# Varying a minibinder against a bacterial PIN domain-containing protein

The target is a bacterial PIN domain-containing protein.

Target sequence: MIYFLDTSYLVALTHSRDQFHQEAVSISKTLIQPIRLVTTSAVLMEFANMLSSPHLRGKAFNYIQLLKNDIHTEIVCVSEEQFESGLIMFGKYHDKEWGLVDCLSFLVMKEKGITLALTSDDHFEQAGFTTLLQL

Starting binder sequence: SLEEKKKEMFKILKKFLKQFLKDDDDDDDDFDDDDDDDDDDDRADDIIDEVAEYYFTQLAGGKMSLIQIIGDATEILQKLKQ

Co-folded model of the target and the binder:
């Protein structure tokens, strides 16, 4: 199974005081082998920015390095073309609260045929994907 | 080489788990640094080494994914902090 790895799940999994930490750990045990993870450079930038305080940044740095070295994880480097397409999507949906990072994630998921997202963000469901970490 | 990449992955995993055990929380007051009996760092390092070796073996054998390892290991380490 291929799972898209979103910012909210990365935070929940790595930060024990996050309100969804226990749920993130529990969901990780339900994933169907063989497991492949896909994320984007934009997601990792957002994740690192959120954990940039002195006491959290070491964990964020090391976790990103683990993802970069894992052969079962693909990090999609957002191309100029993908950025422009994401920006068009961001500007088009006036009735949505989708951030630009979300729009880039949706485009990558569509390009790769990925339907399952590790996220607590209901924007992924609004975009037609299945989310694994819900409120 | 592949062996060098594996050693680097293992080293990074240990660093991550050590960071998680020491200061996942901002509220150090509730944790046992007053037990400053000293040897907590040595025991914690030994425990981290054992946990990291076990989960790295699972990762390298294809038995667990990275996120399963992190979830499982952090849960174990959290229980040891009390």

All structures and effects on binding described here are computed predictions, and none has been measured.

## 1. Isoleucine in place of Leu66

With isoleucine in place of Leu66, in the binder's fourth helix, the predicted verdict is improved binding. Leucine packs against target Tyr63, Leu66, Leu67 and Asp70, while isoleucine keeps only Leu66 and Asp70. Nearby contacts rearrange, but none clearly explains the gain. This variant becomes the baseline, the design to beat.

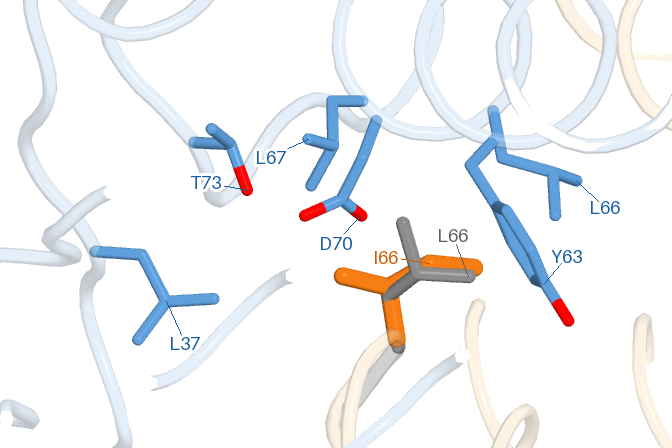
Isoleucine (orange) in place of binder Leu66 (gray), with target residues in blue, including Tyr63, Leu66, Leu67 and Asp70. In every panel, a dashed line is a polar contact in that particular model; the text goes by what most predictions agree on, which may be fewer bonds.

## 2. Glutamate in place of Asp23

The variant with glutamate in place of Asp23 shows improved binding in the model. This first-helix position keeps its salt bridge to target Lys59, and the longer side chain also touches target Leu56 and hydrogen-bonds to the backbone of target Ser16. The extra reach may help. The mutation joins the baseline.

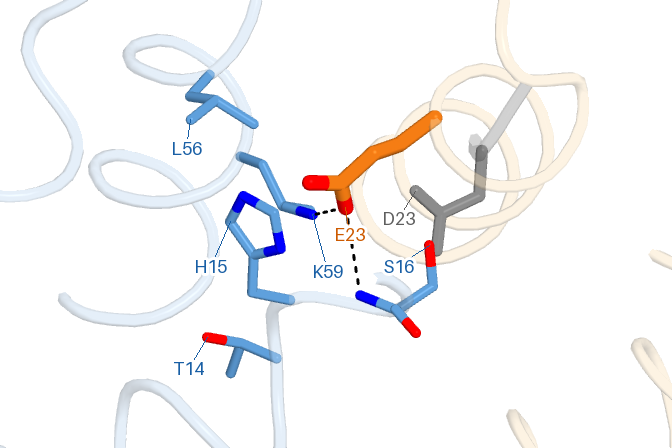
Glutamate in place of binder Asp23 near target Ser16, Leu56 and Lys59, with the old binder laid onto the new pose.

## 3. Alanine in place of Asp49

The computed verdict on alanine in place of Asp49 is reduced binding. Neither residue at this third-helix position makes lasting contact with the target. Binder Gln19 loses a hydrogen bond to the backbone of target Lys59, but the link to this mutation is unclear. Aspartate stays.

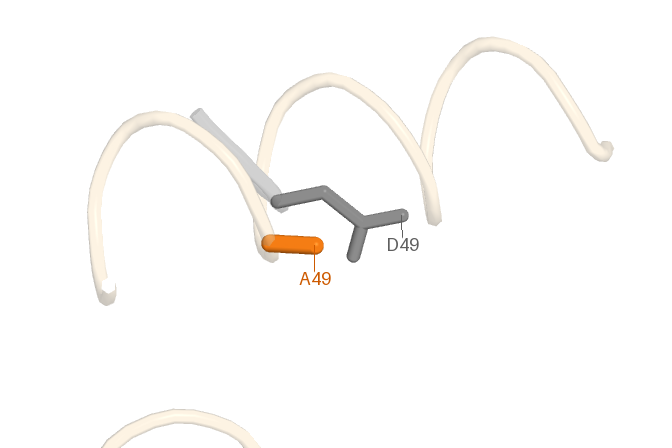
Alanine in place of binder Asp49, with no target residue close enough to draw.

## 4. Arginine in place of Glu75

For arginine in place of Glu75, the model expects binding to fall. Glutamate, on the fourth helix, rests against target Val25 and forms a salt bridge with target Lys29. Arginine touches both but sets a positive charge beside the lysine, probably turning attraction into repulsion. The baseline stands.

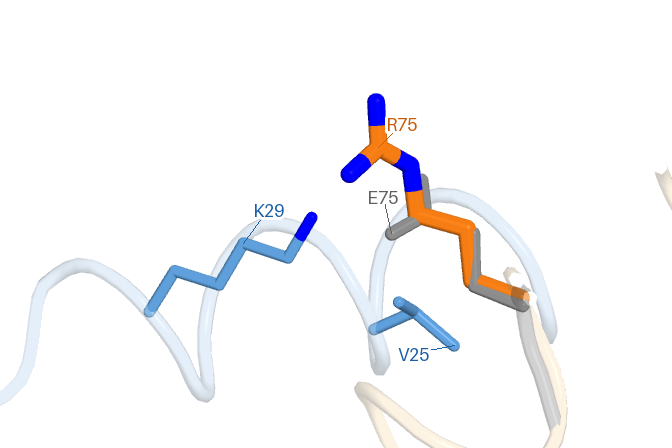
Arginine in place of binder Glu75, beside target Val25 and Lys29.

## 5. Threonine in place of Gln68

The variant with threonine in place of Gln68 is predicted to bind worse and is dropped. Glutamine, also on the fourth helix, lies against target Ile35. The shorter threonine gives this up for a hydrogen bond to the backbone of target Ser28, apparently a poor exchange.

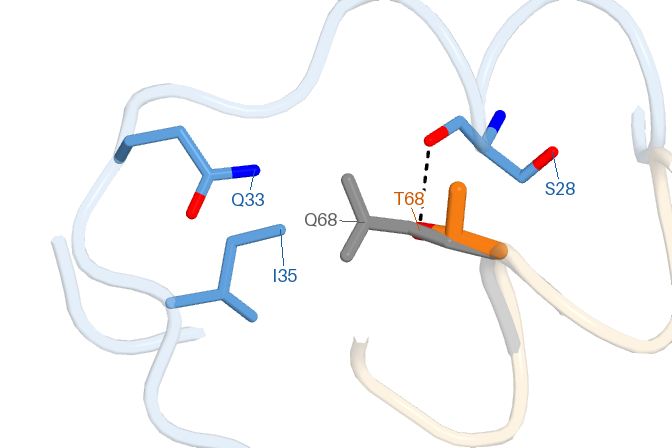
Threonine in place of binder Gln68, near target Ser28, Gln33 and Ile35.

## 6. Asparagine in place of Ile12

With asparagine in place of Ile12, predicted affinity falls. Isoleucine, on the first helix, packs against target Asn62, Gln65 and Leu66. Asparagine retains only Gln65, hydrogen-bonding to its backbone. The pose shifts, and binder Phe16 leaves target Thr14 and Lys59. A polar amide seems unable to reproduce isoleucine's fit, and is not kept.

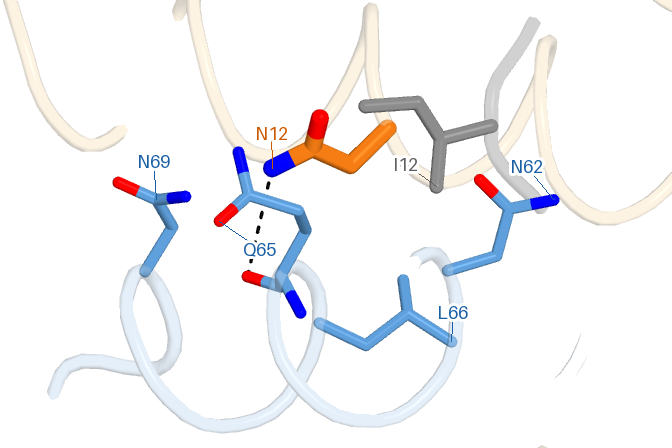
Asparagine in place of binder Ile12, near target Asn62, Gln65, Leu66 and Asn69.

## 7. Glutamine in place of Thr74

For glutamine in place of Thr74, the modelled verdict is worsened binding. Threonine, on the fourth helix, only grazes target His21 and Val25. Glutamine hydrogen-bonds to target His21 and the backbone of target Leu13, while first-helix contacts rearrange. New hydrogen bonds may fail to repay the cost of shedding water and immobilizing a flexible side chain. Threonine remains.

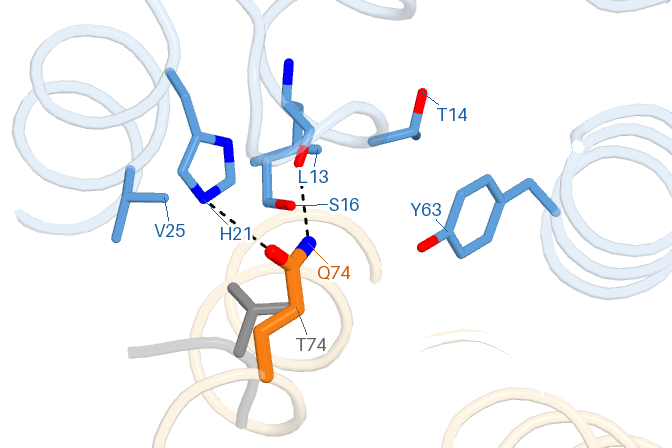
Glutamine in place of binder Thr74, near target Leu13, His21 and Val25.

## 8. Aspartate in place of Glu75

The variant with aspartate in place of Glu75 shows essentially unchanged predicted binding. The shorter acid still touches target Val25 and pairs with target Lys29, suggesting that charge matters more here than length. The baseline keeps glutamate.

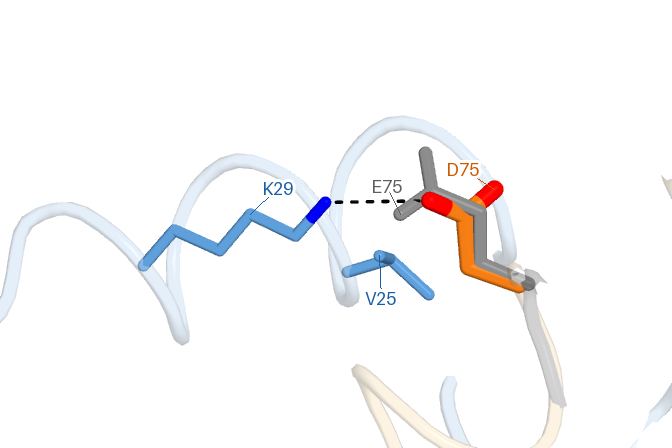
Aspartate in place of binder Glu75, beside target Val25 and Lys29.

## 9. Histidine in place of Gln19

The predicted verdict on histidine in place of Gln19 is reduced binding. Both first-helix residues pack against target Gly58 and Lys59, but here only glutamine hydrogen-bonds to target Asn62 and the Lys59 backbone. Losing those bonds plausibly accounts for the decline, and glutamine stays.

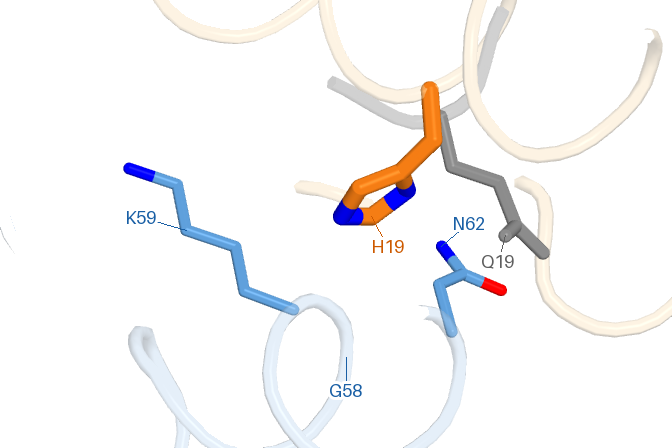
Histidine in place of binder Gln19 near target Gly58, Lys59 and Asn62, with the old binder laid onto the new pose.

## 10. Leucine in place of Ile12, phenylalanine in place of Glu75

For leucine in place of Ile12 together with phenylalanine in place of Glu75, the model expects binding to fall. Leucine keeps target Gln65 but loses target Asn62 and Leu66. Phenylalanine forfeits the salt bridge to target Lys29 and finds no stable partner. Either loss could be responsible, and neither mutation is retained.

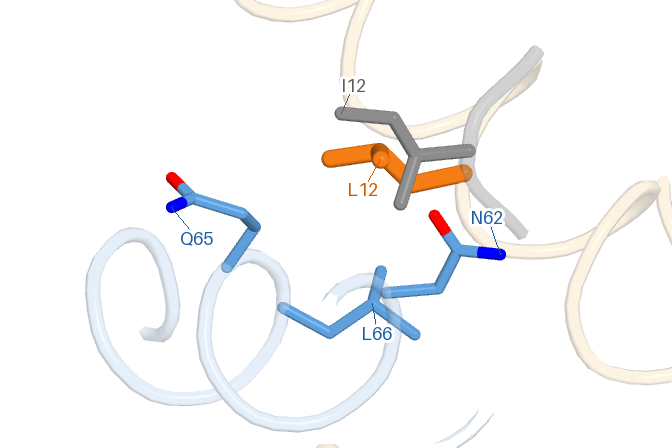
Leucine in place of binder Ile12, near target Asn62, Gln65 and Leu66.

## 11. Glycine in place of Asp24

The variant with glycine in place of Asp24 brings no clear gain or loss in predicted binding. Aspartate, at the end of the first helix, only brushes target Ser16, so there is probably little to lose. Glycine hydrogen-bonds through its backbone to target Arg17. The baseline is unchanged.

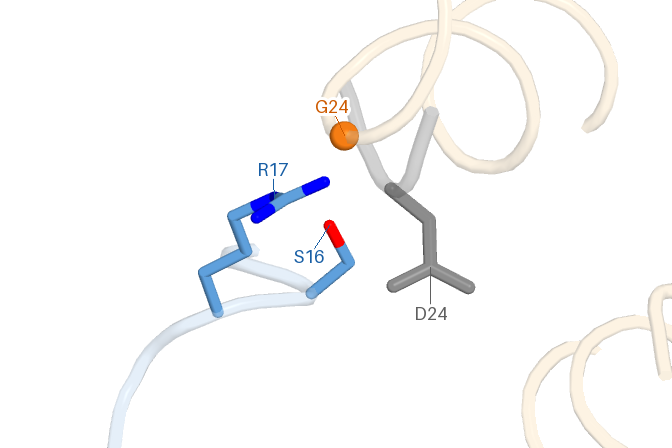
Glycine in place of binder Asp24, near target Ser16 and Arg17.

## 12. Threonine in place of Ile70

With threonine in place of Ile70, computed affinity rises. Both fourth-helix residues pack against target Leu13 and Tyr63, and threonine adds a hydrogen bond to the tyrosine. Its methyl group can preserve nonpolar contact while its hydroxyl finds a partner, which may explain the gain. Elsewhere, binder Ile66 regains target Tyr63, while binder Gln19 loses its bond to the target Lys59 backbone. This variant becomes the baseline.

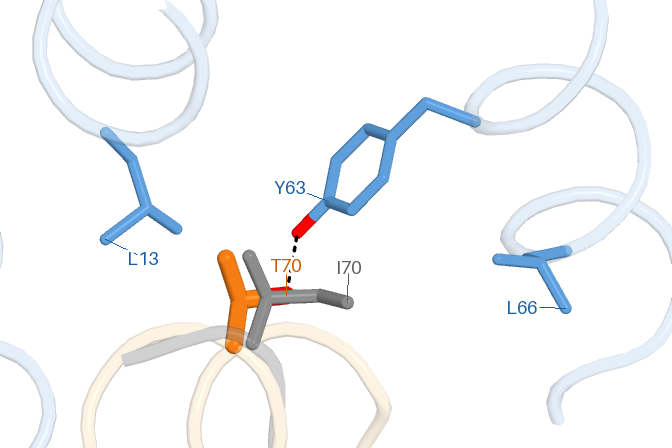
Threonine in place of binder Ile70, near target Leu13, Tyr63 and Leu66.

## 13. Aspartate in place of Glu23

For aspartate in place of Glu23, the predicted verdict is steady binding. In this baseline, glutamate's only firm contact is the salt bridge to target Lys59, which aspartate scarcely reaches. Binder Phe20 gains target His21, perhaps compensating. The earlier advantage of glutamate thus seems to depend on context, although it stays.

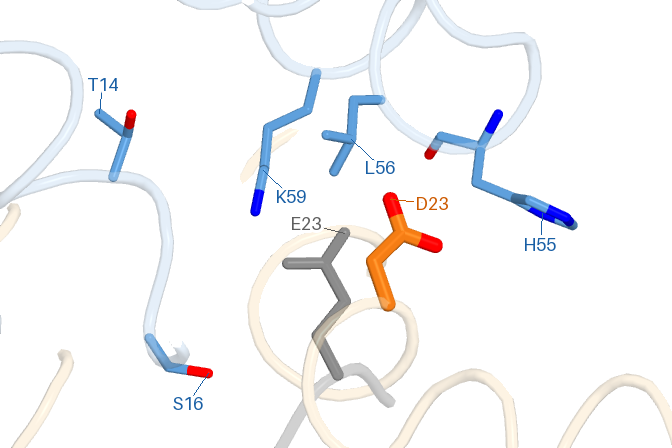
Aspartate in place of binder Glu23, near target Ser16, Leu56 and Lys59.

## 14. Alanine in place of Ile67

The variant with alanine in place of Ile67 shows greatly reduced binding in the model. Isoleucine projects from the fourth helix into a hydrophobic pocket formed by target Leu5, Tyr9, Leu13, Leu37 and Tyr63. Alanine's methyl group hardly reaches the walls, presumably leaving a costly cavity. Isoleucine is retained.

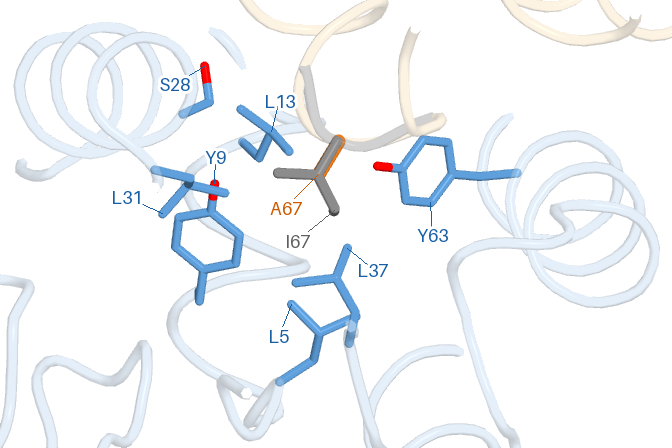
Alanine in place of binder Ile67, among target Leu5, Tyr9, Leu13, Leu37 and Tyr63.

## 15. Histidine in place of Gln19, glycine in place of Lys63

The computed verdict on histidine in place of Gln19 with glycine in place of Lys63 is roughly unchanged binding. Glutamine now merely packs against target Lys59; histidine adds target Gly58 and a hydrogen bond to the Lys59 backbone. Glycine, in a binder loop, removes only faint contacts with target Gln33 and His72. Histidine may cost less now that glutamine has no hydrogen bonds to lose, but the effects cannot be separated. Neither mutation is adopted.

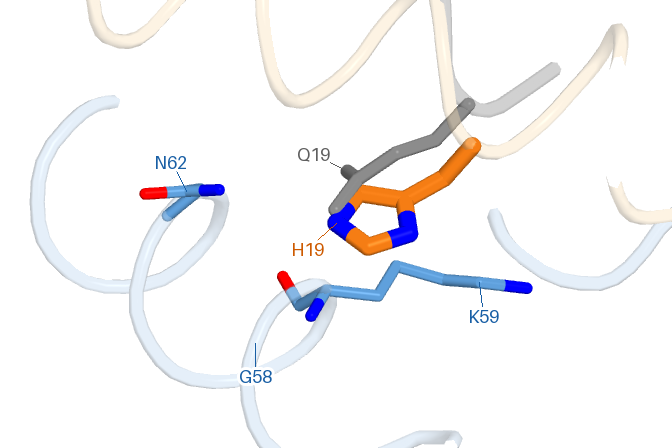
Histidine in place of binder Gln19, near target Gly58, Lys59 and Asn62.

## 16. Leucine in place of Phe16, phenylalanine in place of Leu59

For leucine in place of Phe16 combined with phenylalanine in place of Leu59, the model expects binding to rise. On the first helix, the new leucine keeps target Tyr63 and Leu66, trading target Thr14 and Lys59 for Asn62, while binder Phe20 picks up that lysine. On the third helix, the old leucine touches only target Asp70, whereas the larger ring also covers target Leu66 and Asn69. The pair may fit this helical surface more closely, though neither mutation can be credited alone. Both enter the baseline.

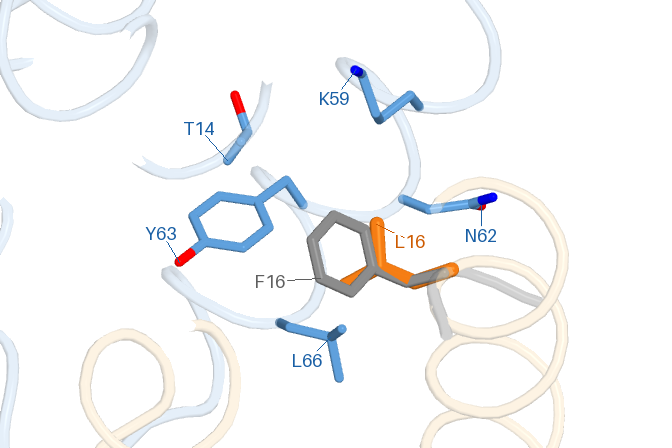
Leucine in place of binder Phe16, near target Asn62, Tyr63 and Leu66.

## 17. Leucine in place of Ile12

The variant with leucine in place of Ile12 is expected to bind worse and is discarded. Both isomers touch target Asn62, Gln65 and Leu66, so the contacts leave the decline unexplained. Since asparagine also fares poorly, isoleucine's branching next to the backbone may matter as well as its hydrophobicity.

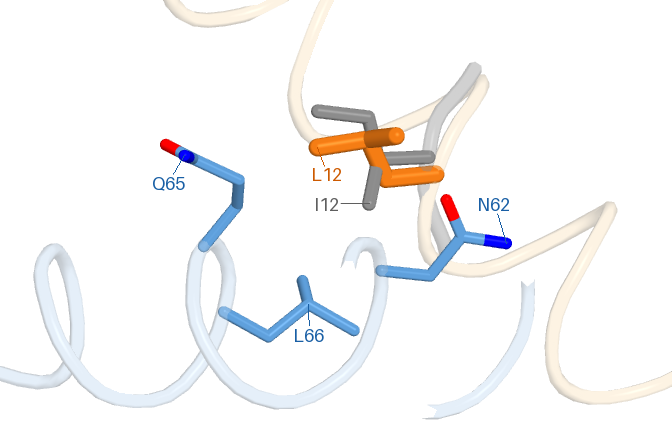
Leucine in place of binder Ile12, beside target Asn62, Gln65 and Leu66.

## 18. Arginine in place of Lys5, proline in place of Asp30

With arginine in place of Lys5 and proline in place of Asp30, predicted affinity holds about steady. Lysine and arginine alike only skim target Asn69 from the first helix, and position 30, in the second helix, has no persistent target contact in either form. Both sites appear peripheral, and the baseline stands.

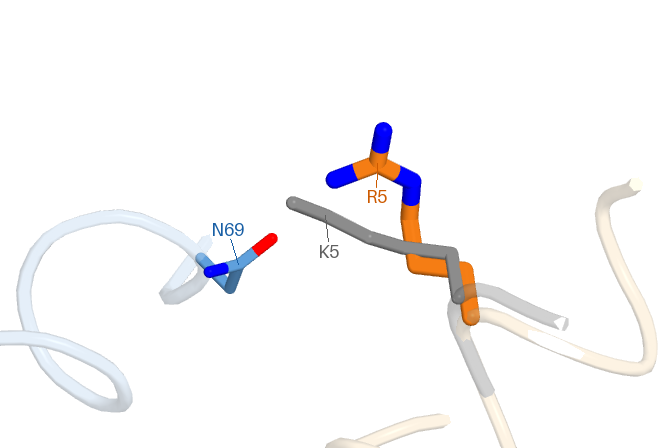
Arginine in place of binder Lys5, near target Asn69.

## What the predictions favor

The best design is variant 16, which carries the mutations to Leu16, Glu23, Phe59, Ile66 and Thr70. It is predicted to bind far better than the starting design, with a confidently modelled interface.

Final binder sequence: SLEEKKKEMFKILKKLLKQFLKEDDDDDDDFDDDDDDDDDDDRADDIIDEVAEYYFTQFAGGKMSIIQITGDATEILQKLKQ

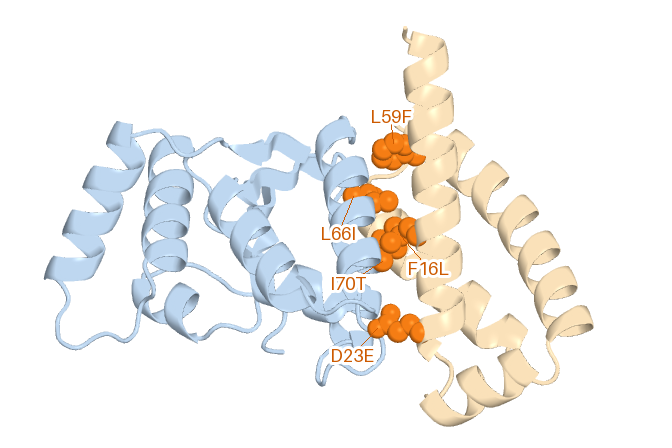
The final complex, with the target in pale blue, the binder in pale orange and side chains that differ from the start as orange spheres.

The predictions favor a hydrophobic center. Binder position 67 needs a bulky nonpolar side chain such as isoleucine for the pocket around target Leu5, Leu13 and Leu37. Beside it, threonine at binder position 70 offers both packing and a hydrogen bond to target Tyr63. The target helix running through Asn62, Tyr63, Leu66 and Asp70 is best covered by isoleucine at binder positions 12 and 66, with Leu16 and Phe59 as a pair.

Around the edge, the model favors an acid at binder position 75, facing target Lys29, and another at 23, facing target Lys59, where glutamate's advantage varies with context. Glutamine suits binder positions 19 and 68.

The changes to avoid in the binder are shrinking Ile67, placing a positive charge at 75, and replacing Ile12, even with its isomer. Alanine at 49 is also disfavored, despite lying outside the interface. Nor is a new hydrogen bond enough in itself: those made by Asn12, Thr68 and Gln74 all accompany weaker predicted binding.